Designing an antibody Fv against a halobacterial output domain

A surface that mixes charged, greasy and backbone groups sets a binder competing demands. Nonpolar side chains are favorable to bury, but charges and peptide groups give up their water readily only when offered a polar partner. The site considered here, on a halobacterial output domain-containing protein from Natrialbaceae, presents all of these across a helical region, a loop and a strand.

The target sequence is: MATEHHRNDIGGNSSTDEQTYVFSPEKAPSLAVVEAVASASETDPTAIPPLYDAIEPDALDATFESASSQPGATRRVSFSYDGFDVTVDGGPAVTVTLE

The starting antibody Fv is: VH: EVQLVESGGGLVQPGGSLRLSCAASGFVFVLFLLNWVRQAPGKGLEWVGEIRNKLNSYTTHYAESVKGRFTISRDDSKNSLYLQMNSLKTEDTAVYYCARSPLGGGSVKIYDDDDPPWGQGTTVTVSS VL: DIVMTQTPLSLSVTPGQPASISCKSSQSLVDSFGDSELNWVLQKPGQSPQRLIYEASNRDSGVPDRFSGSGSGTDFTLKISRVEAEDVGVYYCMQEYSGLTFGQGTKLEIK

The two are predicted to dock like this:
């Protein structure tokens, strides 16, 4: 299950367009993206557009399969999906950022 | 580890043909746009052309200096990029590199800051 | 075609002194994500090119912090705060907005 993390905003009156979702490292990035977008748009996951129209889901998942191998190394995939600018970051957890 | 290994270079006479290959490993090849870049002896780096990914219908674009003579292709099942060079001229003499681009599909960006962007190159010499 | 214009084409620098290289593109390099698709690449003598900076200002892993990139859109700068002997080579700006095209290169030498 995803844990949503928002940037702490101590006193700004500007709206934050950015939402960050943190998933367990075992979560497939393709599933993480769909779940994050469905949550952010308050839409049933089965009703949002297919991810493969924006990016090959298996290729997205494969990009992060070996991402944990080097200290300090990062992997990041950004793409447009369902009206969001989606960024997936690899690390100790799968992190999806929507803007 | 990310690797890009160019091969197929050699000595060829003007008017001849040569086919270069680039074998890729360590990254998800199908997502990337791929490029050929060359460097003539003592000169700077020169872009030769690109081939886009499957999502973008494998479209190709070429530098004016090679248009009509060179053809780029890719085989995603073999993680391989190719450059077919026809009607070779002495000014095509160079080290040829393959390179990946972070912009996959026009709307996708992939960054891996531990990856080298370039292979070791393969040398093409066009002379009589 | 996007033309990249790089100045100066040659630098001769005393070790420990700063160096600065300018790069201008014939059109904006800002992509649909709002990032400038400009890289700085170093080719040391006898070696393949290697990337130092991506998206105008981000250092690759292992690149010393004396290297910094700045700028956006069409105007970009690479700075080396204190040049060292290992920094010798040819520096290229390279755009990734449409294809991969390069500035003419700046040869950095030690006095």
């Amino acid at each position: 299950m995803a844990t949503e993390h928002h940037r702490n905003d101590i006193g700004g009156n500007s709206s934050t367009d950015e939402q960050t979702y943190v998933f367990s490292p075992e979560k497939a990035p393709s599933l993480a993206v769909v779940e994050a977008v469905a949550s952010a748009s308050e839409t049933d996951p089965t009703a949002i557009p297919p991810l493969y129209d924006a990016i090959e889901p298996d290729a997205l998942d494969a990009t992060f399969e070996s991402a944990s191998s080097q200290p300090g190394a990062t992997r990041r995939v950004s793409f447009s999906y369902d009206g969001f600018d989606v960024t997936v970051d690899g690390g100790p957890a799968v992190t999806v950022t929507l803007e | 580890e990310v690797q890009l290994v160019e091969s197929g270079g050699g000595l060829v006479q003007p008017g001849g043909s040569l086919r270069l290959s680039c074998a890729a490993s360590g990254f998800v090849f199908v997502l990337f746009l791929l490029n050929w870049v060359r460097q003539a002896p003592g000169k700077g780096l020169e872009w030769v052309g690109e081939i886009r990914n499957k999502l973008n219908s494998y479209t190709t674009h070429y530098a004016e200096s090679v248009k009509g003579r060179f053809t780029i292709s890719r085989d995603d099942s073999k993680n391989s990029l190719y450059l077919q060079m026809n009607s070779l001229k002495t000014e095509d003499t160079a080290v040829y590199y393959c390179a990946r681009s972070p912009l996959g599909g026009g709307s996708v960006k992939i960054y891996d800051d531990d990856d080298p962007p370039w292979g070791q190159g393969t040398t093409v010499t066009v002379s009589s | 075609d996007i033309v990249m214009t790089q100045t100066p084409l040659s630098l001769s620098v005393t070790p420990g002194q700063p160096a600065s290289i300018s790069c201008k593109s014939s059109q904006s390099l800002v992509d649909s994500f709002g990032d400038s698709e400009l890289n700085w690449v170093l080719q040391k003598p006898g070696q393949s090119p290697q990337r130092l900076i991506y998206e105008a200002s981000n250092r690759d892993s292992g690149v010393p912090d004396r290297f910094s990139g700045s700028g956006s859109g069409t105007d970009f700068t690479l700075k080396i705060s204190r040049v060292e002997a290992e920094d010798v080579g040819v520096y290229y700006c390279m755009q990734e907005y449409s294809g991969l095209t390069f500035g003419q290169g700046t040869k950095l030498e030690i006095k």

Antibody residues carry the prefix H: for the heavy chain or L: for the light chain, and residues without a prefix belong to the target. Numbering runs sequentially along each chain and follows no antibody convention. All structures below are predicted by computer, and the outcomes are calculated from their interfaces, not measured. Each variant is made from, and compared with, the best design so far, called the parent sequence.

The first variant, H:I110L in CDR-H3, has lower predicted affinity than the starting design. Leucine keeps the size and nonpolar character of isoleucine while moving the branch away from the backbone. Neither sequence can be placed reliably on the target, so no contact accounts for the difference, and the change is dropped.

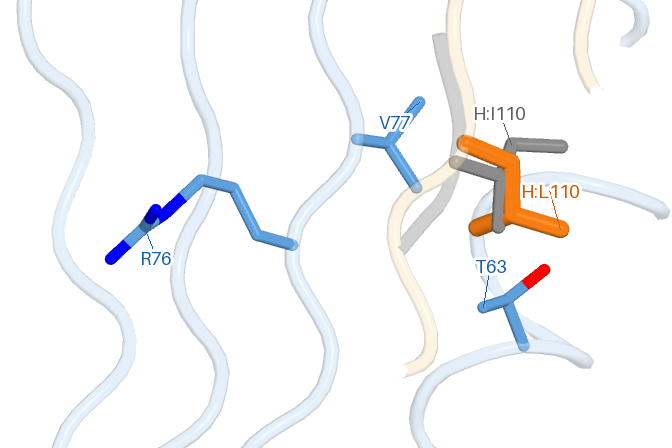
H:I110L is shown near T63, R76 and V77, with the old side chain in gray, the new one in orange and target residues in blue. In every panel, a dashed line is a polar contact in that particular model; the discussion ignores those that don't recur across predictions.

H:I110Y/H:D112K is also expected to be a weaker binder. It brings an aromatic ring into CDR-H3 and reverses a nearby charge from negative to positive. The binding geometry remains uncertain, the two effects cannot be separated, and the parent sequence stands.

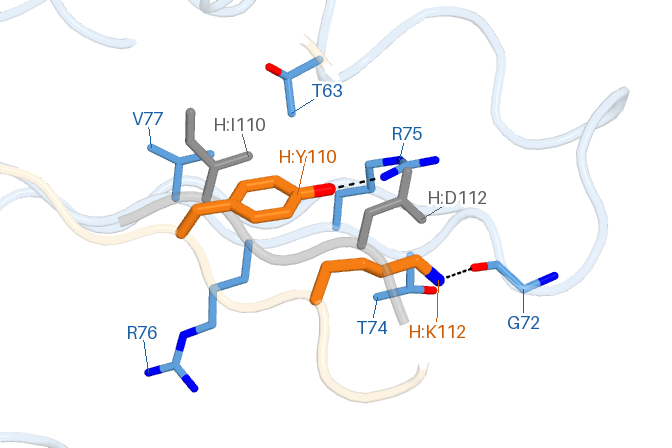
H:I110Y/H:D112K is shown with T63, G72 and T74 through V77.

With H:S107Y/H:Y111W/L:F33V, predicted affinity again falls. Two CDR-H3 side chains grow larger while CDR-L1 loses a ring, but there is still no dependable model of the complex to explain the result. None of the three is kept.

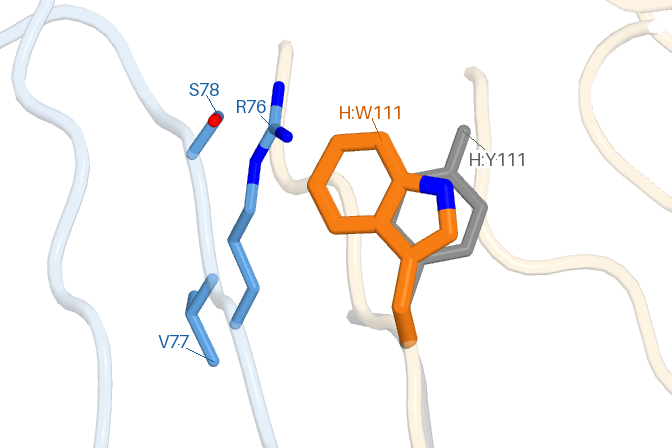
H:Y111W is shown beside R76, V77 and S78.

H:K54H/H:D112R likewise lowers predicted affinity and is set aside. It trades a CDR-H2 lysine for a mostly neutral histidine and makes position H:112 positive. Without a settled orientation for the antibody, the cause stays open.

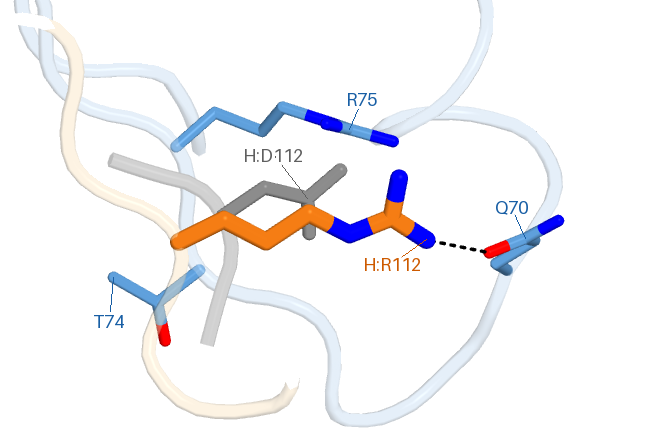
H:D112R is shown with Q70, T74 and R75.

H:Y111E/H:D112N, in CDR-H3, is expected to be a far stronger binder, and the antibody now takes a well-defined position on the target. H:E111 forms backbone-to-backbone hydrogen bonds with R75 and R76 of the target strand, makes a salt bridge to R75 and rests against R76. H:N112 lies against the loop residues G72, A73 and T74 and hydrogen bonds to T74.

A plausible reading is that glutamate offers the arginines a countercharge that tyrosine could not, while neutral asparagine suits the small, uncharged loop residues. Although the target is acidic overall, this patch is basic. The changes arrive together, so neither can take sole credit, and both enter the parent sequence.

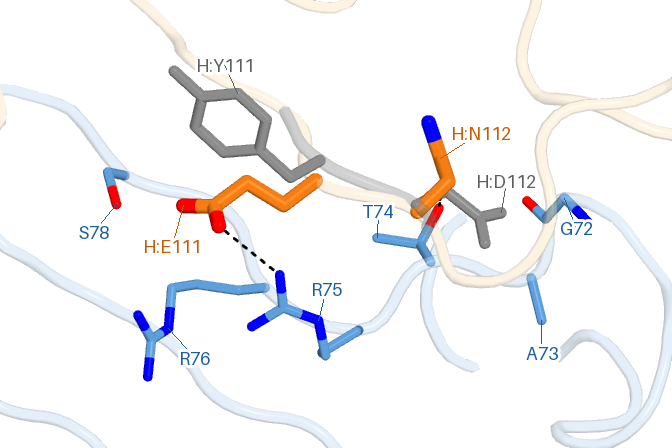
H:Y111E/H:D112N is shown with G72 through R76 and S78.

For H:L31Q/H:D114N, predicted affinity is far lower, and the defined binding geometry disappears. In the parent sequence, H:L31 of CDR-H1 sits against the nonpolar I55 and A59, and the backbone of H:D114 in CDR-H3 bonds to that of G72. Asparagine could in principle preserve a backbone bond, which makes a polar glutamine on a greasy patch the likelier problem, though this pair does not prove it. Both changes are discarded.

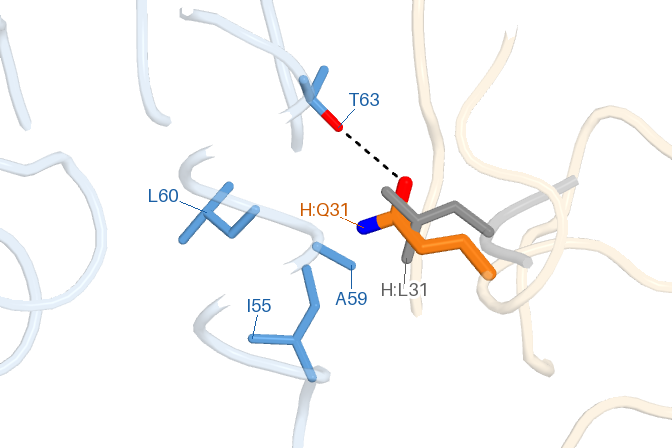
H:L31Q is shown among I55, A59, L60 and T63.

H:V108I raises predicted affinity. This CDR-H3 residue touches I55 both before and after the change. Isoleucine keeps the branched shape of valine and adds one carbon, so it probably fills the same hydrophobic contact more fully. Elsewhere, H:N112 stops packing against T74 but retains its hydrogen bond. H:I108 joins the parent sequence.

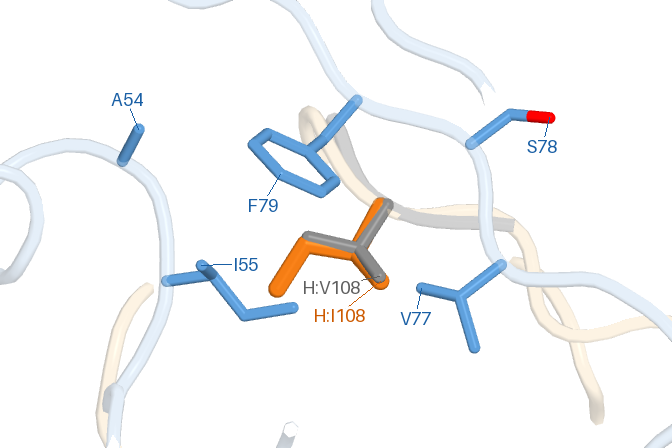
H:V108I is shown with A54, I55, V77, S78 and F79.

H:L31V is expected to be a much weaker binder and is not retained. Leucine reaches I55 and A59, whereas with valine the complex is no longer reliably modelled. Valine is nonpolar too, but it is shorter and branches closer to the backbone. Together with the glutamine variant, this suggests that the position needs both the reach and the greasiness of leucine.

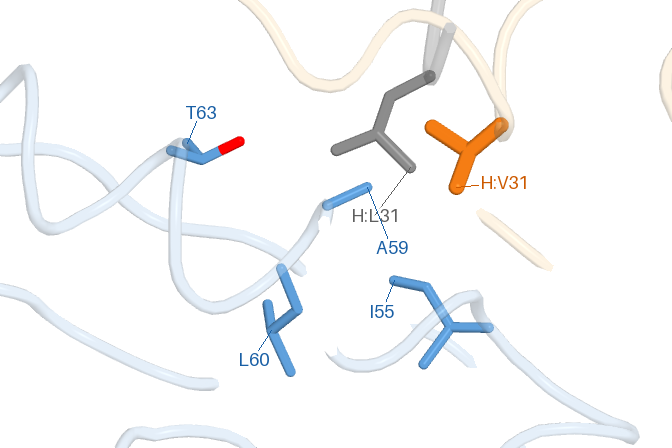
H:L31V is shown among I55, A59, L60 and T63.

Predicted affinity drops sharply with H:S107I. The CDR-H3 serine only grazes S78, F79 and S80, yet replacing it with a bulkier, branched residue leaves the antibody without a clear placement. Such faint contacts do not explain so large a loss, although an effect on loop conformation is possible. The parent sequence is unchanged.

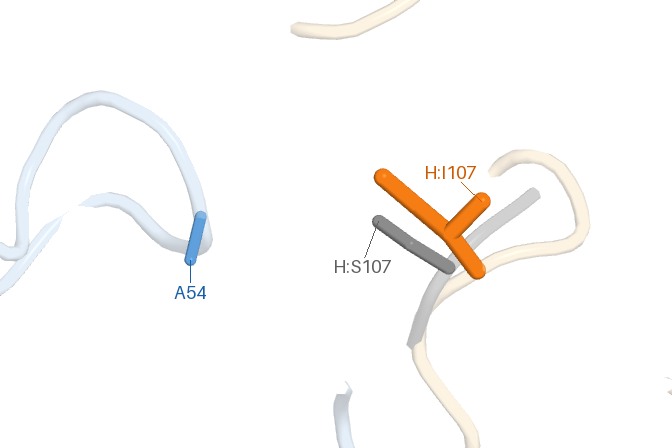
H:S107I is shown near A54.

H:S107I/H:N112T/L:L29V has lower predicted affinity, though it keeps a defined complex. H:I107 skims A54 and S78 through S80, and position L:29 in CDR-L1 makes no lasting target contact as either residue. H:T112 lies against R75, giving up the packing on G72 and A73 and the bond to T74 that asparagine made.

The neighbors rearrange as well. H:D113 and H:D114 gain contact with A73, and H:D113 bonds to the T74 backbone but stops packing against R75. H:I110 loses T74, and H:E111 loses its backbone bond to R75. The loop appears to trade part of its hold on the strand for less useful contacts, and this combination is not adopted.

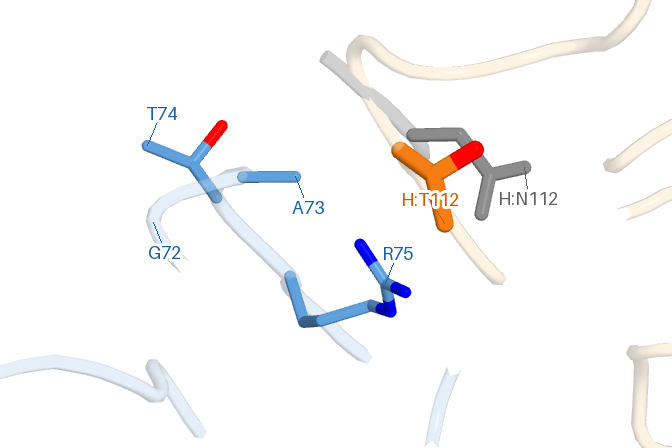
H:N112T is shown with G72, A73, T74 and R75.

H:I110V gives a weaker predicted binder. Isoleucine spans T74 and V77, while valine, one carbon smaller, reaches only V77. The effect spreads along the loop: H:E111 loses its backbone bond to R75, H:N112 loses its bond to T74 and picks up contact with R75, and H:D113 no longer packs against that arginine. Isoleucine seems to help hold its neighbors in register, and it stays.

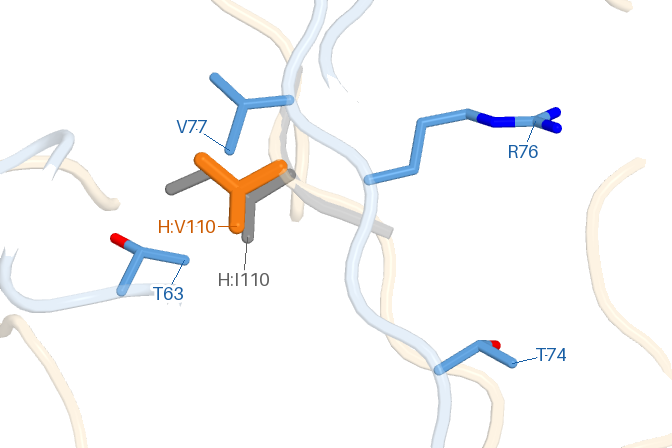
H:I110V is shown with T63, T74, R76 and V77.

With H:V28I/H:L55D, predicted affinity is much lower and the placement becomes uncertain. In the parent sequence, H:V28 of CDR-H1 fits against A59, A62 and T63 on a target helix, while H:L55 of CDR-H2 brushes Y52, D53 and A54. Isoleucine may crowd the helix, or the new aspartate may be repelled by D53. The variant cannot distinguish these explanations, and neither change is kept.

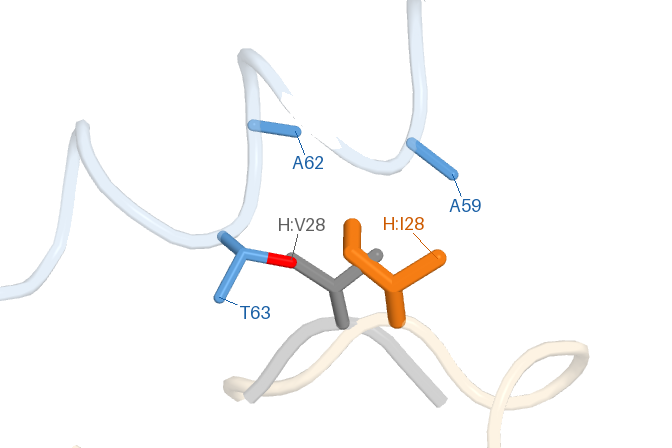
H:V28I is shown beside A59, A62 and T63.

H:L103G lowers predicted affinity, leaving the parent sequence as it is. Neither leucine nor glycine at this CDR-H3 position touches the target consistently, so the contacts offer no explanation. Glycine allows more backbone conformations, and any effect is presumably indirect.

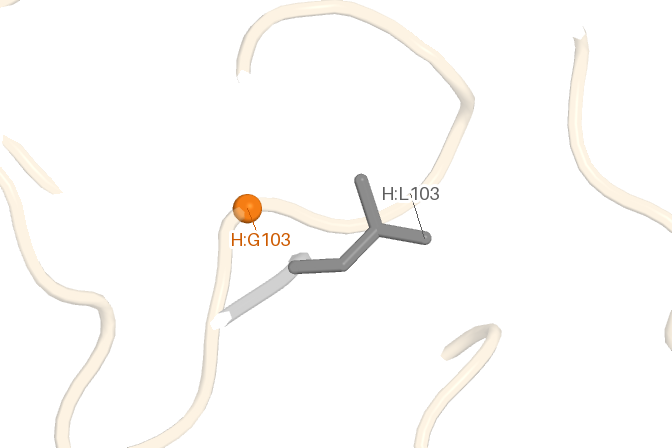
H:L103G is shown with no target residue close enough to be drawn.

H:I108T/H:K109L/H:I110W is expected to be a far weaker binder, with no trustworthy binding geometry. It alters three consecutive interface residues: H:I108 against I55, H:K109 in backbone pairing with S78, and H:I110 against T74 and V77. Threonine would bring a hydroxyl to a nonpolar contact, and tryptophan may be too large for the space isoleucine occupies. The loss cannot be assigned to one change, and all three are dropped.

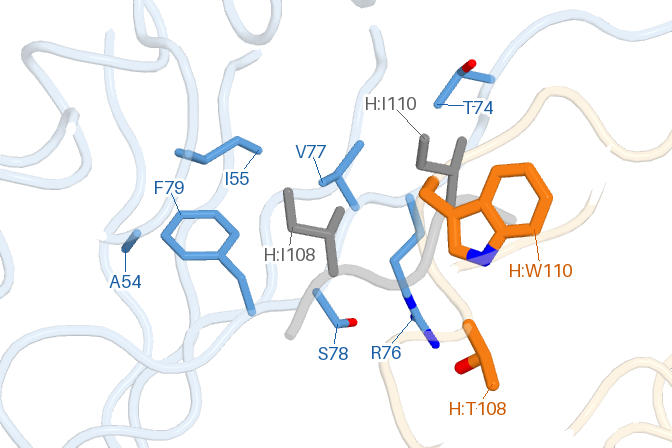
H:I108T and H:I110W are shown with the variant laid onto the pose of the parent sequence, near I55, T74, V77 and F79.

For H:F29Y in CDR-H1, predicted affinity is lower. The change adds a hydroxyl to a ring that has no persistent target contact in either form. H:D113 gains a backbone bond with G72, so the contacts do not account for the decline, and an extra hydrogen bond evidently need not mean a better design. Phenylalanine remains.

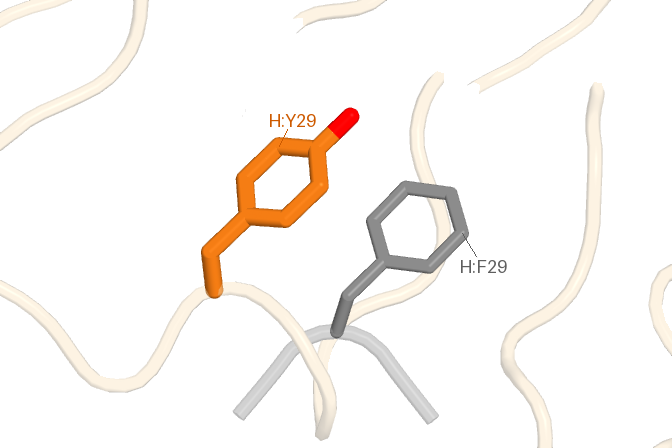
H:F29Y is shown with no target residue within drawing distance.

H:D115P brings a large fall in predicted affinity and is rejected. The CDR-H3 aspartate has only marginal contact with G72. Proline loses even that, and the antibody shifts on the target. Because proline restricts the backbone and lacks an amide hydrogen, it may distort the adjoining segment that binds the target loop.

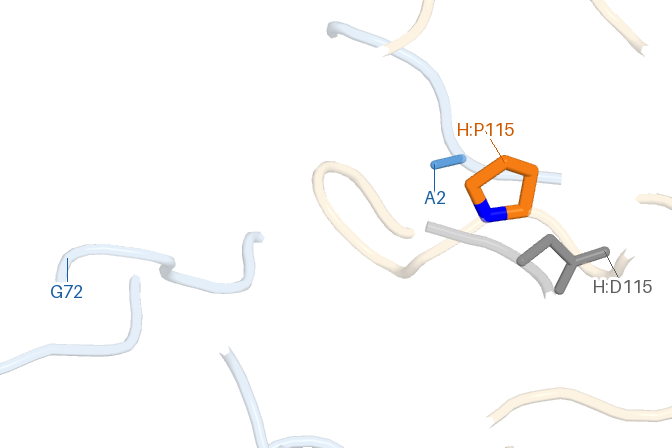
H:D115P is shown with A2 and G72.

H:S107Y/H:E111T is expected to be a much weaker binder, and its position on the target is unresolved. Threonine cannot reproduce the salt bridge from H:E111 to R75 and has less reach toward R76, while tyrosine adds bulk where serine made only glancing contact. The result fits an important role for glutamate, but the change at H:107 could also be responsible, since that position has already proved sensitive. The parent sequence is retained.

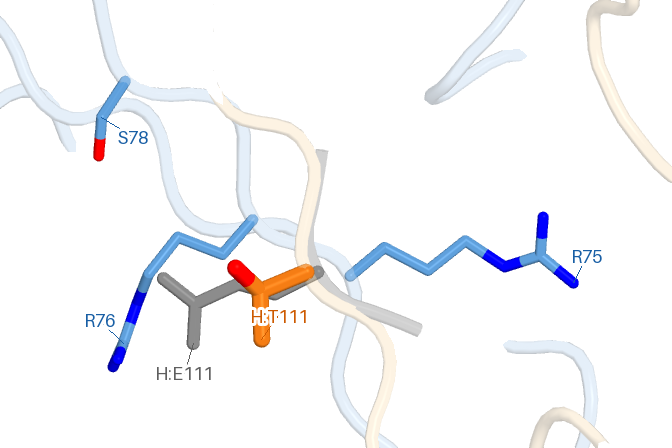
H:E111T is shown beside R75, R76 and S78.

H:L103G/H:S107I/H:N112T has higher predicted affinity and becomes the parent sequence. H:G103 still makes no regular target contact, and H:I107 only skims A54, S78 and F79. H:T112 lacks the hydrogen bond that asparagine made to T74 but lies against G72, A73 and T74. Other gains appear away from the changed residues: H:L31 reaches T63, H:I108 reaches F79, and H:K54 forms a salt bridge with E56.

H:L103G and H:S107I each lower predicted affinity alone, and H:S107I/H:N112T does so alongside L:L29V. The effects therefore appear to depend on context. One possibility is that glycine gives CDR-H3 the freedom to accommodate the two branched residues, letting the whole antibody seat more closely.

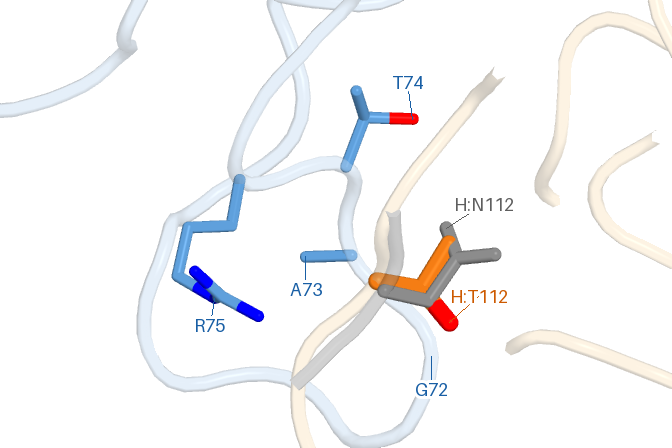
H:N112T is shown with G72, A73, T74 and R75.

This last variant is the best design overall. It differs from the start by H:L103G/H:S107I/H:V108I/H:Y111E/H:D112T, has a confidently modelled interface, and is expected to be a far stronger binder than the starting Fv.

Its sequence is: VH: EVQLVESGGGLVQPGGSLRLSCAASGFVFVLFLLNWVRQAPGKGLEWVGEIRNKLNSYTTHYAESVKGRFTISRDDSKNSLYLQMNSLKTEDTAVYYCARSPGGGGIIKIETDDDPPWGQGTTVTVSS VL: DIVMTQTPLSLSVTPGQPASISCKSSQSLVDSFGDSELNWVLQKPGQSPQRLIYEASNRDSGVPDRFSGSGSGTDFTLKISRVEAEDVGVYYCMQEYSGLTFGQGTKLEIK

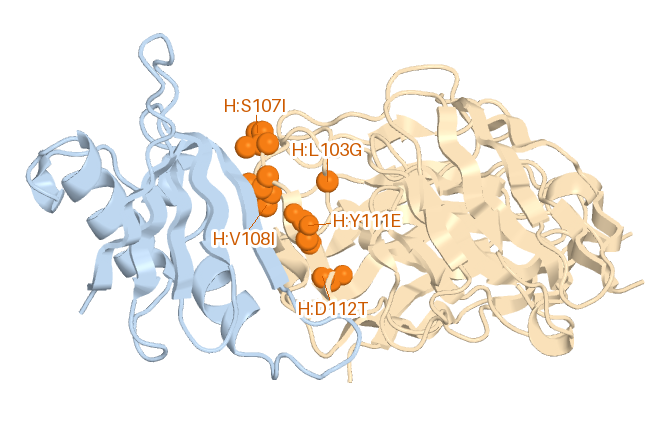
The whole final complex is shown with the target in pale blue, the antibody in pale orange and the side chains that differ from the start as orange spheres.

Against this target, the predictions favor a CDR-H3 that follows the strand and its preceding loop, with H:K109, H:E111, H:D113 and H:D114 bonding backbone to backbone between G72 and S78. Acidic side chains suit the arginines there: in the final model H:E111 pairs with R75 and R76, and H:D113 with R75. Position H:112 does best with a small, neutral polar residue against G72 through T74. Around this core, H:V2 and H:R100 meet G72, L:Y54 bonds to R75, L:F33 covers S78 and F79, and H:K54 supplies a positive partner for E56.

The nonpolar contacts favor aliphatic side chains of closely matched size: isoleucine at H:108 for I55 and F79, isoleucine at H:110 for T74 and V77, leucine at H:31 for I55, A59 and T63, and valine at H:28 on the helix. The predictions argue against shortening H:L31 or H:I110 and against proline at H:115. Variants that put polar or bulky aromatic residues into these nonpolar contacts also fare poorly, though always in company with other changes. Glycine at H:103 and isoleucine at H:107 are favored only as a set with threonine at H:112, so changes that may reshape this loop are best judged together.